The binder covers the face of one helix and several neighbouring loops, a mix of nonpolar and polar surface, on the CMP/dCMP-type deaminase domain of the riboflavin biosynthesis protein RibD from Haemophilus influenzae.

Target sequence: SQDCVFMQRALDLAAKGQYTTTPNPSVGCVLVKNGEIVGEGFHFKAGQPHAERVALAQAGENAKGATAYVTLEPCAHYGRTPPCALGLIEAGVVKVIAAMQDPNPQVAGKGLKMLSDAGIEST

Starting minibinder, 78 residues: DAVEREFERLVREIEGRGTPQYLEAAENFRRNARKVLRMGLPRKLRRAFFRLFIRNARFFLRHFLEDSEEGLRAWLDR

Structure prediction before any mutation:
Amino acid sequence: SQDCVFMQRALDLAAKGQYTTTPNPSVGCVLVKNGEIVGEGFHFKAGQPHAERVALAQAGENAKGATAYVTLEPCAHYGRTPPCALGLIEAGVVKVIAAMQDPNPQVAGKGLKMLSDAGIEST
Amino acid sequence: DAVEREFERLVREIEGRGTPQYLEAAENFRRNARKVLRMGLPRKLRRAFFRLFIRNARFFLRHFLEDSEEGLRAWLDR
């Protein structure tokens, strides 16, 4: 399916970061609109933009109406940068498909809840 | 399914640390894996998911610090 194709791409992008994001887990993101990739990215290393931010910057205005395929639940926390879930909301993304929910019990589900509260279909 | 067995080994290691937060994390990892297994994905894609799960389980074991502000901050800043 198209979801499988795009999620495979996001997973492949995440794998690119596995050698540069230690101690952080690698993350990949693909933004798709009308069956086409309008932006993509991966997390290069700690302290640099998360995969979602890289993909959103690449897509620009084309992020509006897009589906986001991300390998890890977008963060809902305000750390060194604003939450990635908020960035997806503000860009007008309409659906988010996550390969995994964050397994850390301290944060699990918070990103998906933020997206859902904003009316974005999320899974 | 060597990747699936390695994932299960890591989850058992997390679970074996025995505190409520480690037990909850282990269940969260298992929930993610059960979702993927139910989807009936092509073998290549399923293995890609499990490699993702393995990397995250290893990160959790290495960097999760129960009752540590530094540990939580590091997790939140990833």

Every structure and every effect on binding described here is computed, not measured. Each mutant is made from and compared with the reference, the best design so far. Changed positions always belong to the binder, and the residues they touch belong to the target.

The first mutant carries p.His63Met in helix 3, where the histidine rests on target Pro23. The change is predicted to be neutral. Met63 leaves Pro23 and only grazes Asn104, which suggests that the proline contact contributes little.

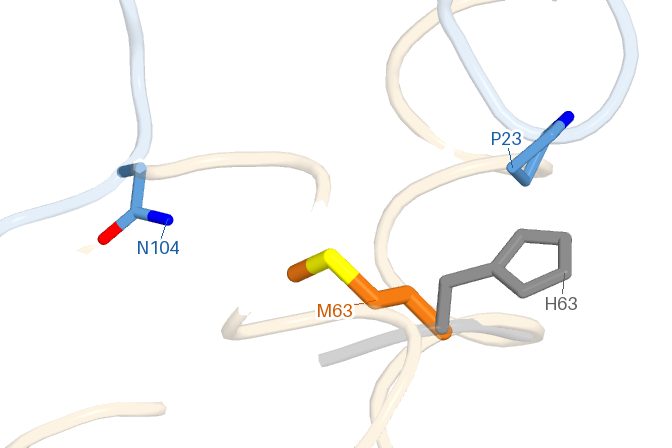
The p.His63Met change, with the old side chain in gray, the new one in orange, and target Pro23 and Asn104 in blue. The close-ups each come from a single predicted structure, whose polar contacts are dashed; the text goes by what most predictions agree on, which may be fewer bonds.

Next, p.Leu52Phe is paired with p.Phe60Trp, both in helix 3. Leu52 sits against target Leu11, Thr71 and Met100, while Phe60 brushes Asn104 and Pro105. Computed binding stays level. Phe52 adds Ala14 and Leu72, and Trp60 settles onto Asn104 and Pro105, but binder Arg55 and His63 lose contacts, possibly offsetting the gains.

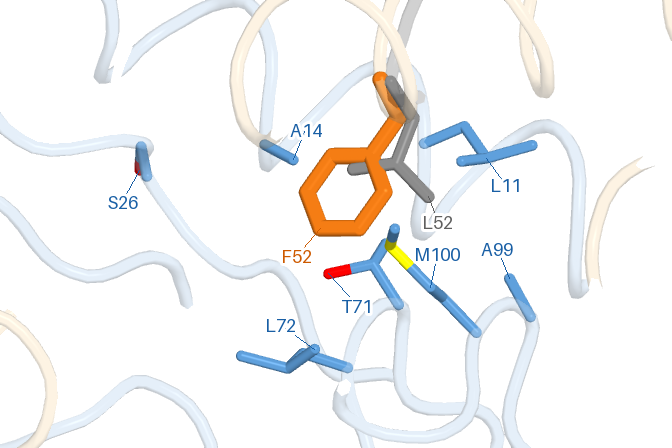
The p.Leu52Phe change among target Leu11, Ala14, Thr71, Leu72 and Met100.

Another helix 3 mutant combines p.Leu52His and p.Asn56Gly, replacing two residues that both touch target Met100. Predicted binding is weaker. His52 keeps Leu11 and Thr71 and hydrogen-bonds to the Thr71 backbone, but both positions let go of Met100, as does binder Phe29. Uncovering that methionine may be the cost, and glycine may also loosen the helix; the two changes cannot be separated.

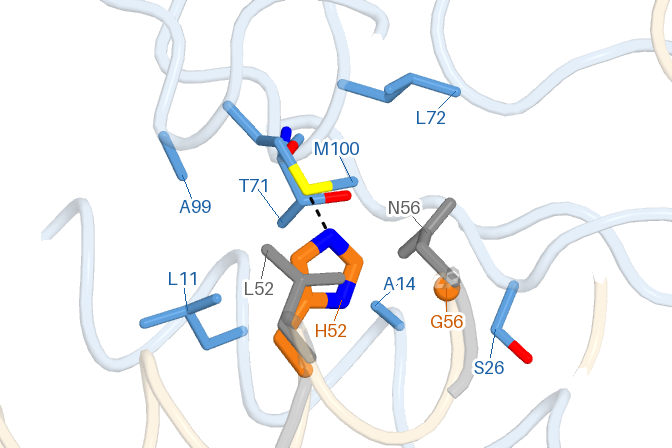
The p.Leu52His and p.Asn56Gly changes near target Leu11, Thr71 and Met100.

In p.Arg55Val, the helix 3 arginine being replaced lies along target Gln18 and hydrogen-bonds to Ser26. The mutant ties with the reference in the prediction. Val55 touches Pro25 instead, so the arginine's hydrogen bond appears dispensable.

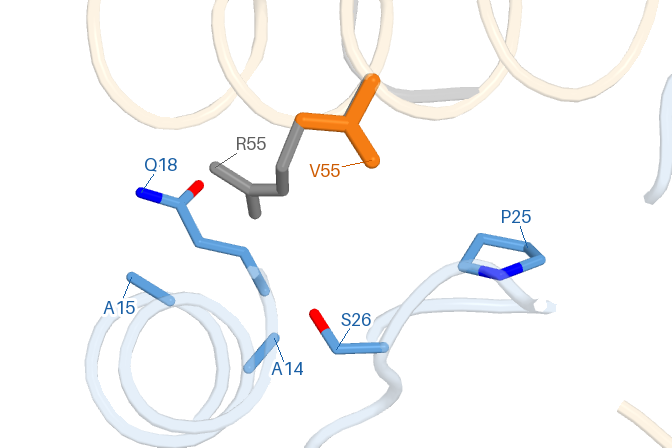
The p.Arg55Val change beside target Gln18, Pro25 and Ser26.

Helix 4 receives p.Leu72Thr and p.Asp77Leu. Binder Leu72 leans on target Gln106, and Asp77 skims Asn24, His50, Gly79 and Arg80. Predicted binding is about the same, leaving the starting design as the reference. Thr72 hydrogen-bonds to Gln106 and Leu77 lies against Gly79 and Arg80, contacts that apparently bring no net advantage.

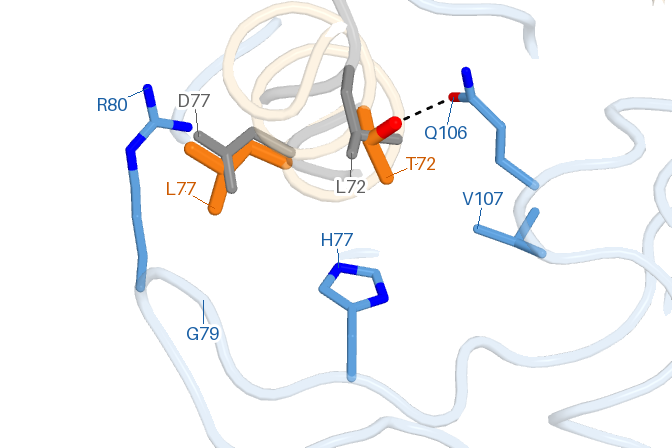
The p.Leu72Thr and p.Asp77Leu changes with target Gly79, Arg80 and Gln106.

The next mutant joins p.Lys35Arg in helix 2 with p.Asn56Val. Lys35 has no lasting contact, and Asn56 touches target Met100. Computed binding goes up, and this mutant becomes the reference. Arg35 hydrogen-bonds to the backbone of Ala98 and Ala99, while Val56 covers Pro103 as well as Met100. Arginine offers several donors to backbone carbonyls and valine suits nonpolar neighbours, so either or both could be responsible.

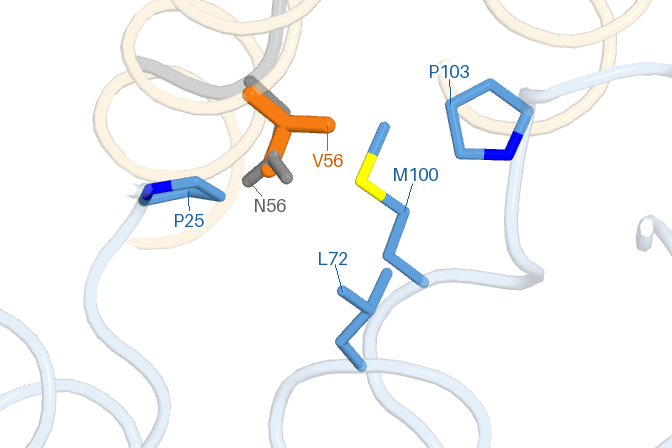
The p.Asn56Val change near target Pro25, Met100 and Pro103.

With p.Arg55Gly and p.Val56Gln, the residues replaced are an arginine on target Gln18 and the valine on Met100 and Pro103. The pair is predicted to be neutral. Gly55 hardly reaches Pro25, and Gln56 retains Met100, which may be enough at this position.

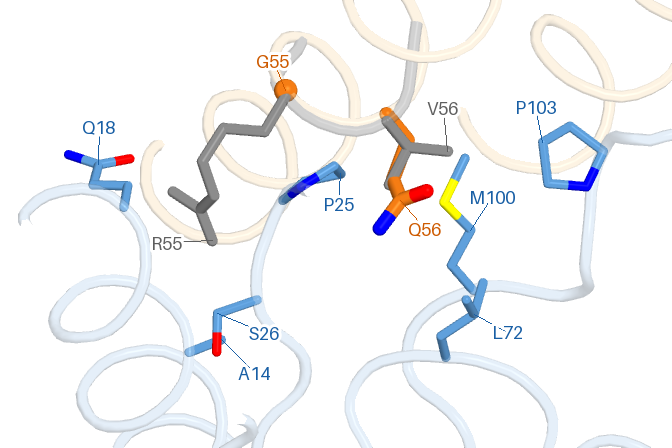
The p.Arg55Gly and p.Val56Gln changes with target Gln18, Pro25, Met100 and Pro103.

Back in helix 4, p.Trp75Leu accompanies p.Asp77Gln. Trp75 hydrogen-bonds to target Asp102 and lies across Asp102, Pro103 and Asn104, while the Asp77 backbone bonds to Asn24. This mutant comes out slightly behind in the prediction. Leu75 touches only Val107, and Gln77 makes backbone-mediated hydrogen bonds with Asn24, Gly47 and His50. Losing the indole's broad face and hydrogen bond is a likely cause, though that change is not tested alone.

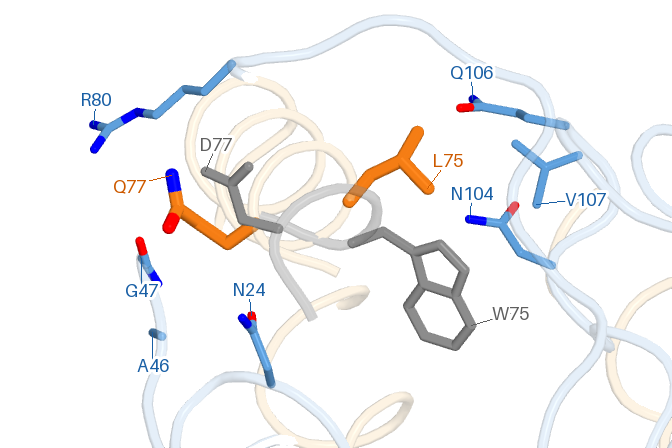
The p.Trp75Leu and p.Asp77Gln changes near target Asn24, Gly47, Asn104 and Val107.

The changes p.Arg31Lys and p.Leu65Pro replace a helix 2 arginine with no stable target contact and a loop leucine that grazes Gln106. Computed binding holds steady. Neither new residue engages the target, consistent with both positions being peripheral.

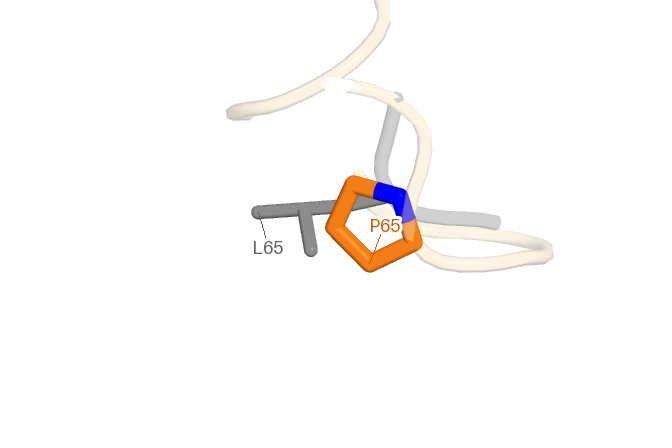
The p.Leu65Pro change, with no target residue near enough to draw.

Now p.Leu52Phe is made alone, in a reference where Leu52 touches target Leu11 and Thr71. Predicted binding is stronger, and the change is carried forward. The ring keeps both contacts and adds Ala14, Leu72 and Met100, while binder Val56 gains Pro25. It may fit this nonpolar hollow better, although its earlier neutral pairing with p.Phe60Trp suggests that the effect depends on the surrounding residues.

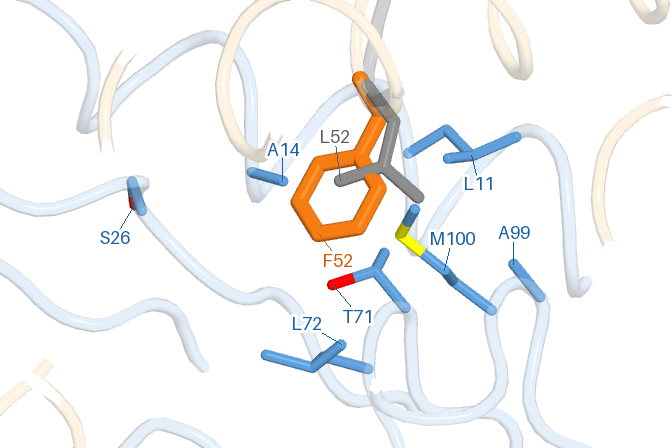
The p.Leu52Phe change with target Leu11, Ala14, Thr71, Leu72 and Met100.

A triple mutant brings together p.Tyr22Phe, p.Phe49Tyr and p.Phe60Trp. Tyr22 in helix 2 has no steady partner; in helix 3, Phe49 meets target Met7, Leu11 and Ala99, and Phe60 meets Asn104 and Pro105. The set is predicted to be slightly beneficial and becomes the reference. All three positions keep their contact patterns, while binder Arg55 regains Gln18 and binder Phe64 leaves the target. These contacts do not explain the gain or single out one change.

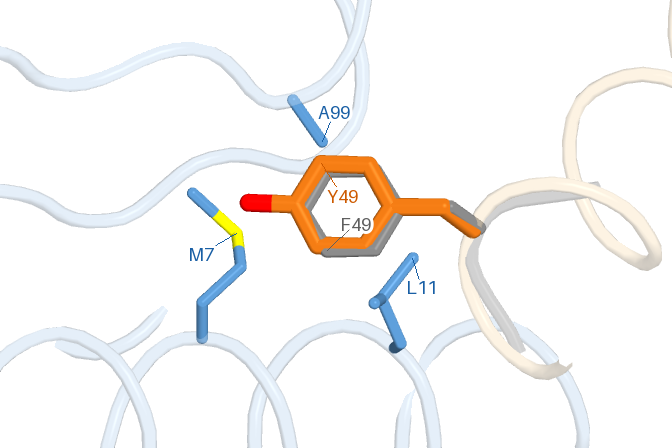
The p.Phe49Tyr change beside target Met7, Leu11 and Ala99.

In helix 2, p.Gln21Val replaces a glutamine that only just reaches target Pro105 and Gln106. The prediction shows no real difference. Val21 rests on Pro105, probably too small a patch to matter.

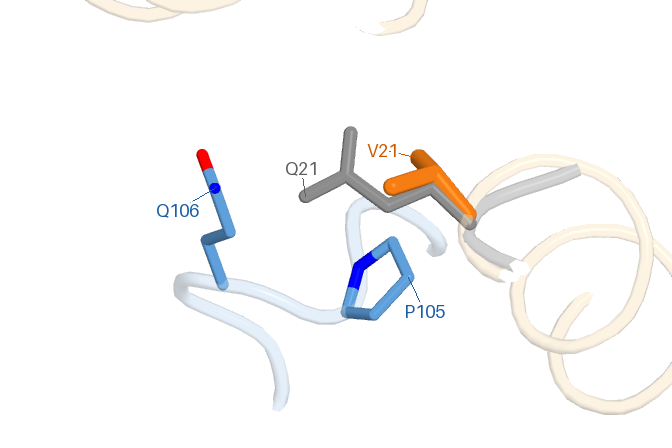
The p.Gln21Val change near target Pro105 and Gln106.

The same p.Gln21Val is then combined with p.Val56Gln and p.Asp77Asn. Here Val56 touches target Pro25, Met100 and Pro103, and Asp77 forms a salt bridge with Arg80. Computed binding is essentially unchanged. Val21 again meets Pro105, Gln56 keeps Met100 and hydrogen-bonds to the Ser26 backbone, and Asn77 gives up the salt bridge. The effects may cancel, or each may be small.

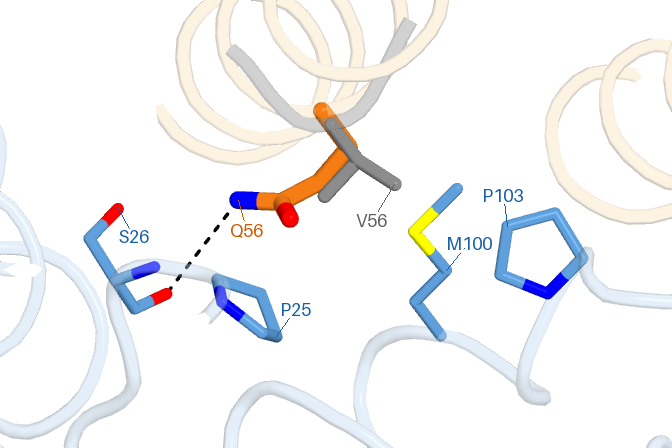
The p.Val56Gln change among target Pro25, Ser26, Met100 and Pro103.

On its own, p.Asp77Asn removes the charge that pairs with target Arg80. This is predicted to be neutral. Asn77 only brushes Asn24, His77, Gly79 and Arg80, implying that the salt bridge is worth little, as is common where water competes for the charges.

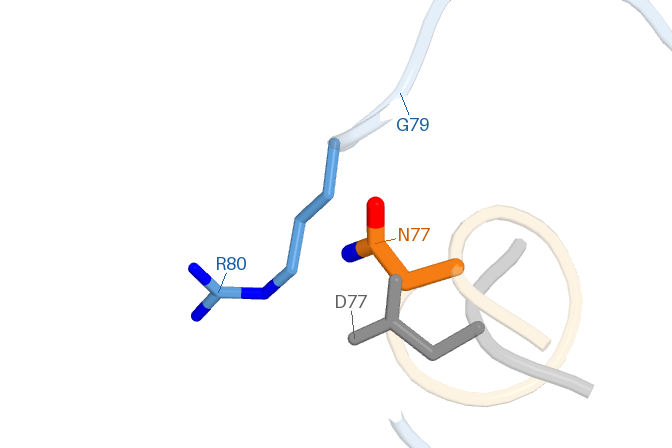
The p.Asp77Asn change next to target Gly79 and Arg80.

The change p.Phe52Asp puts a carboxylate in place of the ring that touches target Leu11, Ala14, Thr71, Leu72 and Met100. The mutant comes out about even in the prediction and is not kept. Asp52 retains only Leu11. The contacts do not account for this tolerance, which cautions against attributing the phenylalanine's earlier gain simply to filling the hollow.

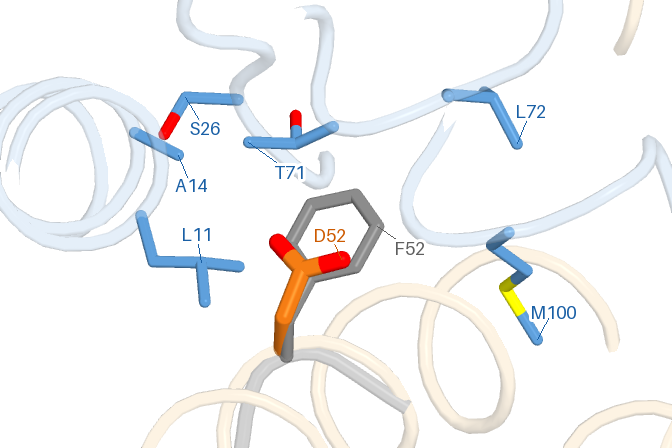
The p.Phe52Asp change among target Leu11, Ala14, Thr71, Leu72 and Met100.

The best design of the series carries p.Tyr22Phe, p.Lys35Arg, p.Phe49Tyr, p.Leu52Phe, p.Asn56Val and p.Phe60Trp. It comes out far ahead of the start in the prediction, and its interface is modelled with confidence.

Its sequence: DAVEREFERLVREIEGRGTPQFLEAAENFRRNARRVLRMGLPRKLRRAYFRFFIRVARFWLRHFLEDSEEGLRAWLDR

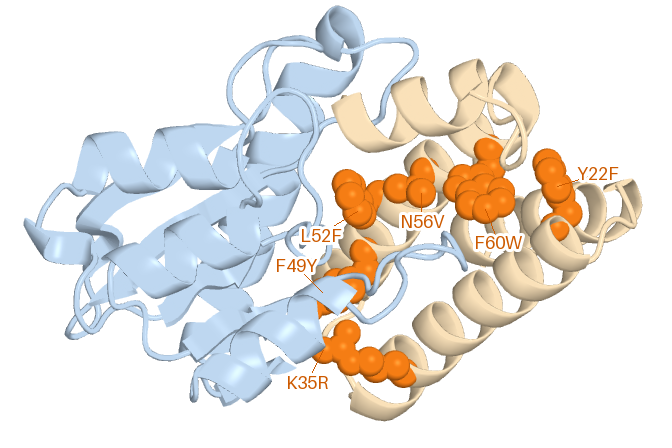
The whole final complex, with the target in pale blue, the binder in pale orange, and side chains that differ from the start as orange spheres.

Against this target, the predictions favor a largely nonpolar helix 3 laid over target Leu11, Met100 and the nearby prolines. The best design uses aromatics at binder positions 49, 52, 53, 59 and 60, of which 53 and 59 are never varied. Phenylalanine is preferred to leucine at 52 as a single change, though aspartate is unexpectedly tolerated. Arginine at 35, bonding to the target backbone, is favored together with valine at 56, where glutamine also keeps contact with Met100. Tryptophan at 75 appears worth keeping for its fit against target Asp102 through Asn104.

Binder positions 21, 31, 55, 63, 65, 72 and 77 accept substitutions with little predicted effect, and an added hydrogen bond or salt bridge there is no assurance of stronger computed binding. The combinations to avoid are histidine at 52 with glycine at 56, which withdraws contacts from target Met100, and, more mildly, leucine at 75 with glutamine at 77.